Editing a nanobody against a carrier domain

The target is a carrier domain-containing protein from the Terrabacteria group.

Target sequence: MYEEKIKKDLYKILCNVYSSSDKIKNISPDTDFKKEGMDSIMFVELIIEIENHFKIDFPYEKMTLKQAGSIKAICEIISSLKYCKETAND

Starting nanobody, numbered sequentially along the chain: EVQLVESGGGLVQPGGSLRLSCAASGVTVIGNSYGWFRQAPGKGREFVATHSDYGGIIRTNYADSVKGRFTISRDNAGNSVYLQMNSLRAEDTAVYYCLFVRHNYYDLDQDKYYWGQGTQVTVSS

Predicted complex (target, then binder):
């Protein structure tokens, strides 16, 4: 349930960051952002918006196109951060 | 080793100006990308101004909250990036970080990302 919510929110954030939202709406979760023309500066801007939306500290070592360059990769990172917080509270 | 040293922060009154500097060593500003981000106490990090030079495609972008007041620039000879901040407001109070991206144009997975340690800007009457 929360993974689908995360994905929906990520697509919304992508549309807000990029002016040409029609192409972004149709990318698959596996699509590599750099193949869609995203450079590293645009990527950092996106990750900052994600941090603010989900109220998370995105791991510095994963803040690269190699580590987080797709919707799927970002979803996995966000899910692990939220899961770890829930487990630590137990 | 690449090192970034921010400077130029301080205490300033509303309406004042400051110029932030990010001195780079171990990498050139020419042909690479850079930017400024900020974080206010108790808030998330915020994009301020960026300059992307990727394969000759150049993009300069500003957050709406700073457009017309802030200007990003560089000094090639001094290997430094600047942020000129005019008409400062209390809401500009934050730690300002420079970001530097060293490009690998053949493989974006090999781009290297470097963050400075930050410089404090406080806008208070």
């Amino acid at each position: 349930m929360y993974e689908e919510k995360i994905k929906k929110d990520l697509y919304k954030i992508l549309c807000n960051v990029y002016s040409s939202s029609d192409k972004i709406k149709n990318i698959s979760p596996d699509t590599d952002f750099k193949k869609e023309g995203m450079d590293s500066i645009m990527f950092v801007e996106l990750i900052i918006e994600i941090e603010n939306h989900f109220k998370i500290d995105f791991p510095y070592e994963k803040m690269t196109l190699k580590q987080a360059g797709s919707i799927k990769a970002i979803c996995e990172i966000i899910s692990s951060l939220k899961y770890c917080k829930e487990t630590a509270n137990d | 080793e690449v090192q970034l040293v921010e400077s130029g922060g301080g205490l300033v009154q509303p309406g004042g100006s400051l110029r932030l500097s990010c001195a780079a060593s171990g990498v050139t500003v020419i042909g690479n990308s850079y930017g400024w981000f900020r974080q206010a106490p108790g808030k998330g990090r915020e994009f301020v101004a960026t300059h992307s030079d990727y394969g000759g495609i150049i993009r300069t972008n500003y957050a709406d909250s700073v457009k017309g007041r802030f200007t990003i620039s560089r000094d090639n000879a001094g290997n430094s990036v600047y942020l000129q901040m005019n008409s400062l407001r209390a809401e500009d109070t934050a730690v300002y970080y420079c970001l530097f991206v060293r490009h690998n144009y053949y493989d974006l997975d090999q781009d290297k990302y470097y963050w400075g340690q930050g410089t404090q800007v406080t806008v208070s009457s």

None of these binders was made or tested, and all structures and binding effects are computed predictions.

Q: Step 1 edits the binder's CDR3, Asp111 to Pro and Tyr113 to Ser. What happens?

A: The pair is predicted to be severely damaging. In the parent sequence, both residues hydrogen-bond to target Ser40, and Tyr113 also rests against Ser40, Val44 and Thr64. The variant has no reliable pose, perhaps because proline lacks a polar side chain and serine lacks the ring's reach.

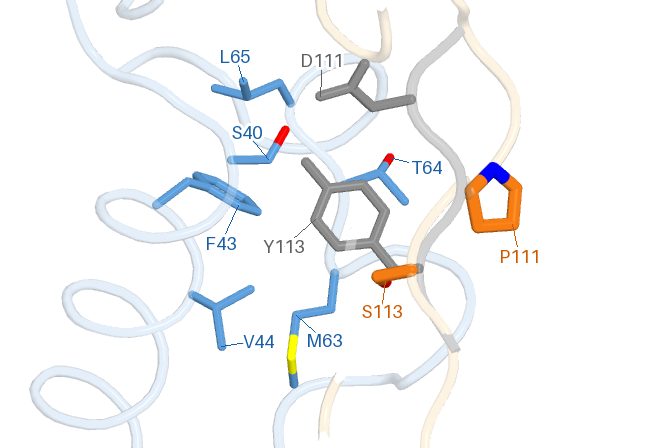
Tyr113 to Ser and Asp111 to Pro, overlaid on the parent's pose near target Ser40, Val44 and Thr64, with old side chains gray, new ones orange and target residues blue. Only one of the repeated predictions is pictured each time, with dashes for its possible hydrogen bonds; a bond that most other predictions lack is treated as absent in the text.

Q: Step 2 combines Thr50 to Leu and Tyr54 to Ser in CDR2 with Tyr113 to His. How does it fare?

A: These edits are predicted to be very damaging. In the parent, Thr50 touches target Ile41 and hydrogen-bonds to Glu45, while Tyr54 lies against Asp39. Leucine cannot supply that bond, and histidine is shorter than tyrosine, but without a dependable pose the cause stays open.

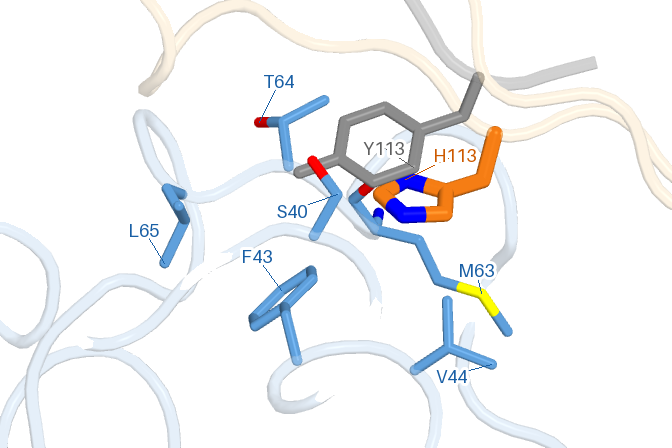
Tyr113 to His beside target Ser40, Val44 and Thr64.

Q: What follows in step 3 from Val101 to Leu, Asp111 to Ala and Tyr114 to Leu, all in CDR3?

A: The prediction is strongly damaging. Val101 fits against target Ser40 and Ile41, whereas Tyr114 has no lasting contact. Leucine at 101 may crowd the site, and alanine at 111 cannot hydrogen-bond through its side chain. No clear binding arrangement emerges.

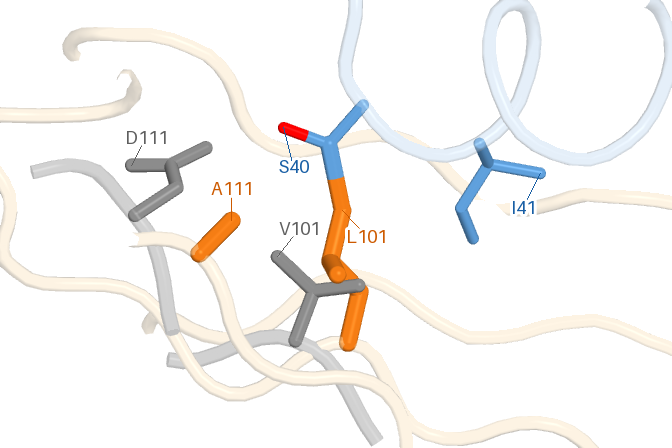
Val101 to Leu and Asp111 to Ala near target Ser40 and Ile41.

Q: Step 4 tries Thr50 to Ile, Arg59 to Tyr and Asp111 to Ser. What is the effect?

A: Together they are predicted to be highly damaging. Arg59, in CDR2, lies against target Met42 and forms a salt bridge with Glu45. The edits remove both its charge and the Thr50 hydroxyl, possibly leaving Glu45 short of partners. The variant cannot be placed with confidence.

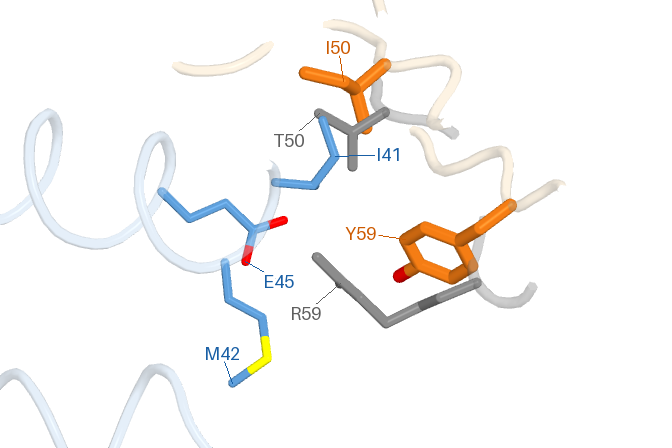
Thr50 to Ile and Arg59 to Tyr near target Ile41, Met42 and Glu45.

Q: And step 5, Ile57 to Gly in CDR2 with Leu108 to Pro in CDR3?

A: This pair is predicted to be tolerated, with little change. Position 57 makes no steady contact either way. Leu108 touches target Lys34 and Leu65, while proline keeps only Lys34, suggesting that the Leu65 contact is dispensable here. The parent sequence stays.

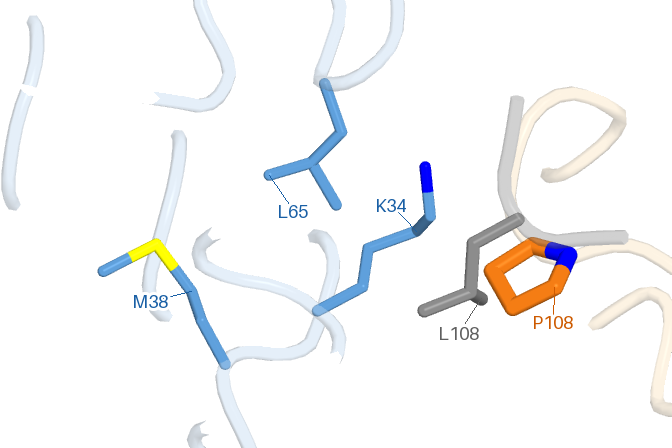
Leu108 to Pro near target Lys34 and Leu65.

Q: How does step 6 turn out, with Ser52 to Asp and Tyr54 to Phe in CDR2, plus Tyr113 to Asn?

A: It is predicted to be severely damaging. Ser52 hydrogen-bonds to target Asp39 and touches Ile41, so an aspartate there could set two negative charges side by side. Asparagine at 113 also gives up the aromatic surface. With the pose uncertain, either could be responsible.

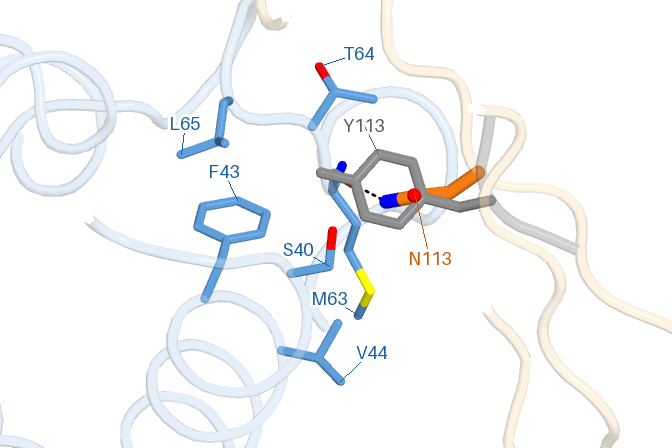
Tyr113 to Asn near target Ser40, Val44 and Thr64.

Q: Step 7 makes two CDR3 edits, Leu99 to Ser and Tyr113 to Glu. What results?

A: A strongly damaging effect is predicted. Both original side chains cover target Val44. A small polar residue and a charged one would be poor partners for that hydrophobic surface, which may explain why no convincing pose is found.

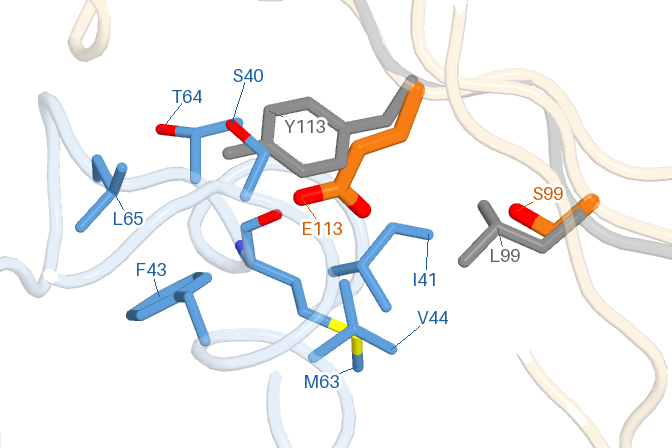
Tyr113 to Glu and Leu99 to Ser, overlaid on the parent's pose near target Ser40, Ile41 and Val44.

Q: What about Ser52 to Tyr, Leu99 to Trp and Tyr113 to Glu in step 8?

A: This set is also predicted to be very damaging, and its pose is unresolved. Large rings might not fit where Ser52 meets target Asp39 and Leu99 meets Val44. Yet glutamate at 113 is shared with step 7, so neither step shows what size position 99 accepts.

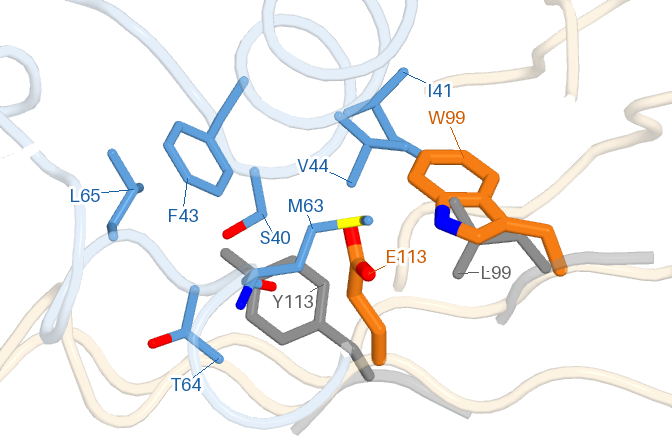
Tyr113 to Glu and Leu99 to Trp, overlaid on the parent's pose near target Ser40, Ile41 and Val44.

Q: Step 9 pairs Ile57 to Asn with the CDR3 edits His103 to Asn and Gln110 to Lys. What is the outcome?

A: All three together are predicted to be tolerated. None of these positions holds the target steadily, before or after. Elsewhere, binder Phe47 gains contact with target Glu49, and binder Arg59 and Asn61 hydrogen-bond to the backbone of target Val17 and Asn16, respectively. These additions bring no clear benefit, and the parent is kept.

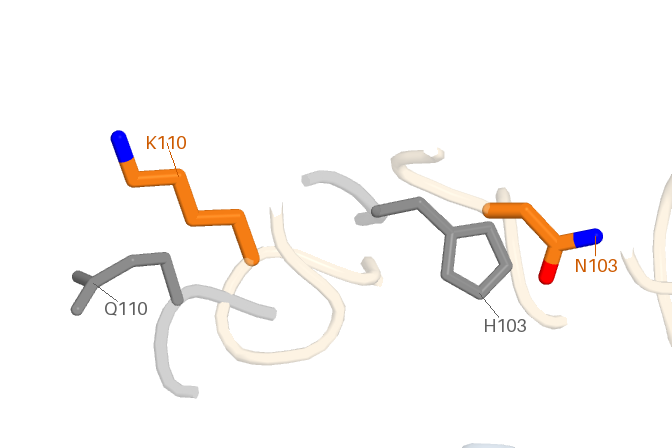
Gln110 to Lys and His103 to Asn, with no target residue near enough to draw.

Q: In step 10, what comes of Tyr34 to Thr in CDR1, with Asp109 to Glu and Tyr113 to Ser in CDR3?

A: The combination is predicted to be damaging. Binder Tyr34 only grazes target Ile41, while Asp109 forms a salt bridge with target Lys34 and touches Lys66. Glutamate keeps the charge but lengthens the reach, and the Tyr113 ring is gone too. No trustworthy pose separates these effects.

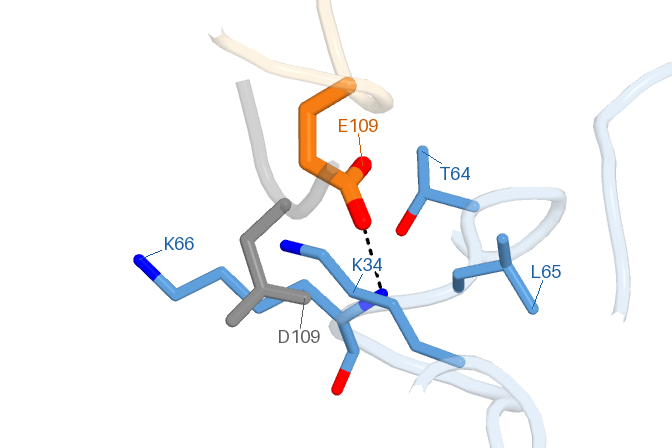
Asp109 to Glu near target Lys34, Leu65 and Lys66.

Q: Step 11 joins Arg59 to Tyr with Leu108 to Gln. How does it compare?

A: It is predicted to be damaging, and leaves the pose in doubt. Tyrosine cannot replace the salt bridge to target Glu45, and glutamine brings a polar group toward target Leu65. Both steps with tyrosine at 59 fare poorly, though neither isolates it.

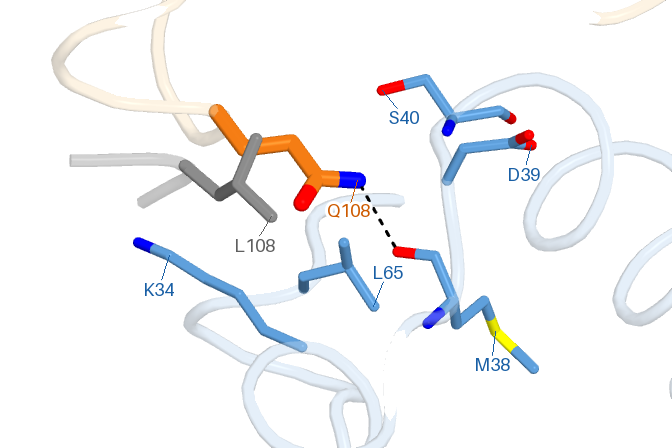
Leu108 to Gln near target Lys34 and Leu65.

Q: What do Tyr54 to Lys and Leu108 to Ile do in step 12?

A: They are predicted to be advantageous. Isoleucine keeps target Lys34 and Leu65 and adds Asp39, and binder Leu99 now reaches target Ile41. Lys54 only brushes Asp39, although its positive charge may suit that acidic neighbor. Isoleucine's branching may fit better, but the credit cannot be divided. This variant becomes the parent sequence.

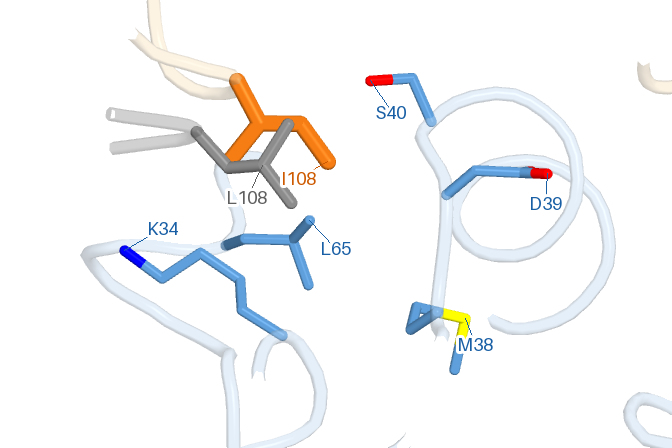
Leu108 to Ile near target Lys34, Asp39 and Leu65.

Q: Step 13 tries Val101 to Tyr and Ile108 to Tyr. What happens?

A: The edits are predicted to be severely damaging. In the new parent, Val101 sits against target Ile41, and Ile108 against Lys34, Asp39 and Leu65. No credible pose remains, plausibly because at least one site has no room for a ring.

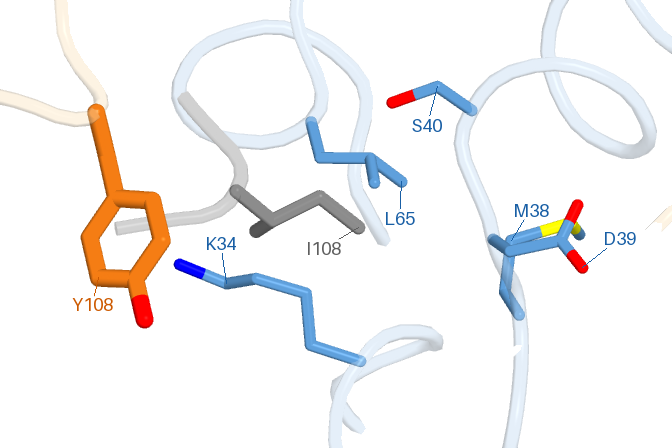
Ile108 to Tyr, overlaid on the parent's pose near target Lys34, Asp39 and Leu65.

Q: How does step 14 fare, with Ser52 to Asn, Ile108 to Asn and Tyr113 to Ile?

A: A damaging result is predicted. Binder Asn52 keeps the hydrogen bond to target Asp39 and adds contact with Ile41. However, Asn108 retains only target Lys34, and Ile113 keeps Val44 but loses Ser40, hydrogen bond included. Binder Asn61 also loses a hydrogen bond to target Glu45. These losses probably outweigh the gain.

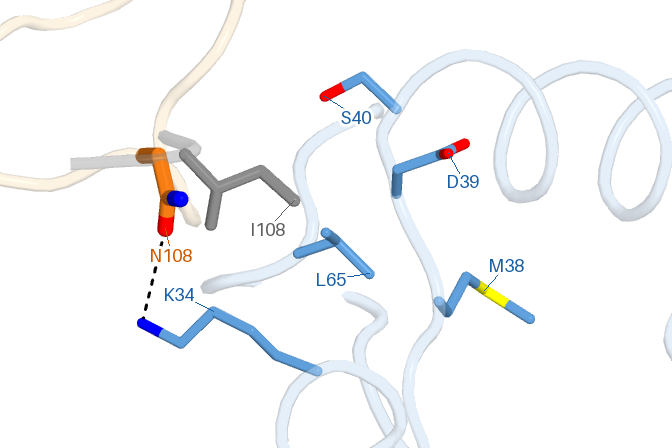
Ile108 to Asn near target Lys34, Asp39 and Leu65.

Q: Step 15 combines Gly35 to Ala in CDR1 with Ser52 to Pro and Ile57 to Asn in CDR2. What is the effect?

A: The set is predicted to be strongly advantageous and becomes the parent sequence. Alanine's methyl group meets target Ile41, which glycine scarcely reached. Pro52 gives up the hydrogen bond to target Asp39, but Asn57 gains a backbone hydrogen bond with target Ser19. Binder Ile58 now lies against target Tyr18 and pairs backbone to backbone with Ser19, and binder Phe37 reaches target Glu45.

Meanwhile, binder Thr50 leaves target Ile41, and both Thr50 and Asn61 lose their hydrogen bonds to Glu45. Proline may reshape CDR2, since Asn57 made no steady contact in step 9, but no edit is tested alone.

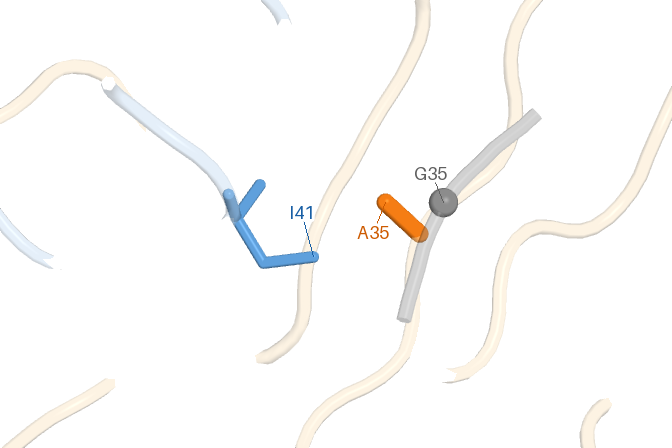
Gly35 to Ala beside target Ile41.

Q: What does step 16 yield, with Asn32 to His in CDR1 and Gln110 to Lys?

A: Both together are predicted to be tolerated, leaving things much the same. Neither position engages the target consistently before or after, which probably explains the lack of effect. The parent sequence stays.

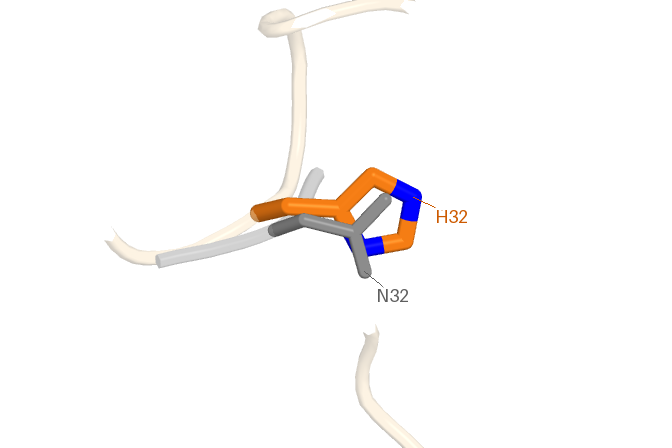
Asn32 to His, with no target residue near enough to draw.

The best design comes from step 15 and carries Gly35 to Ala, Ser52 to Pro, Tyr54 to Lys, Ile57 to Asn and Leu108 to Ile. It is predicted to be far better than the start, with moderate confidence in its interface.

Final sequence: EVQLVESGGGLVQPGGSLRLSCAASGVTVIGNSYAWFRQAPGKGREFVATHPDKGGNIRTNYADSVKGRFTISRDNAGNSVYLQMNSLRAEDTAVYYCLFVRHNYYDIDQDKYYWGQGTQVTVSS

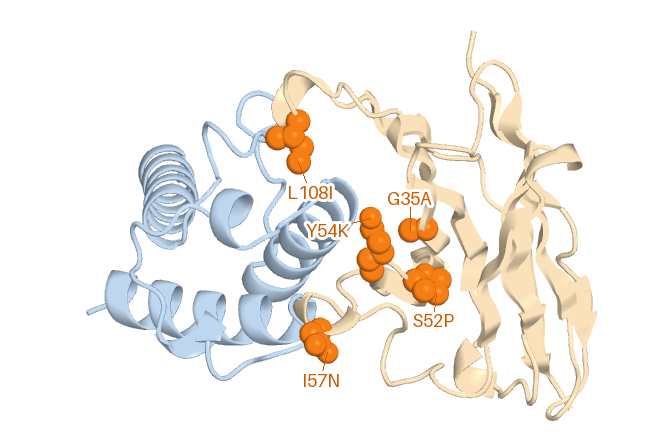
The final complex, with the target pale blue, the binder pale orange and side chains that differ from the start as orange spheres.

The predictions favor a binder that covers the target's hydrophobic Ile41, Val44 and Ile48. Compact binder residues Ser33, Ala35, Leu99 and Val101 surround Ile41, while framework Phe37 and Trp115 cover Val44 and Ile48. Target Ser40 takes hydrogen bonds from binder Asp111 and Tyr113, whose ring also meets Val44. Every variant replacing either is predicted to be damaging, though always alongside other edits.

At the edges, the favored design places a branched aliphatic side chain at binder 108, against target Lys34, Asp39 and Leu65, and Asp109 against the backbone of target Leu65 and Lys66. In CDR2, it uses backbone hydrogen bonds to target Ser19, a hydrophobic Ile58 against Tyr18 and Met42, and a positive Arg59, now forming its salt bridge with Asp39.

On the evidence of these combined edits, the predictions favor avoiding bulky rings at binder 101 and 108, polar replacements over target Val44, and loss of the charge at binder 59.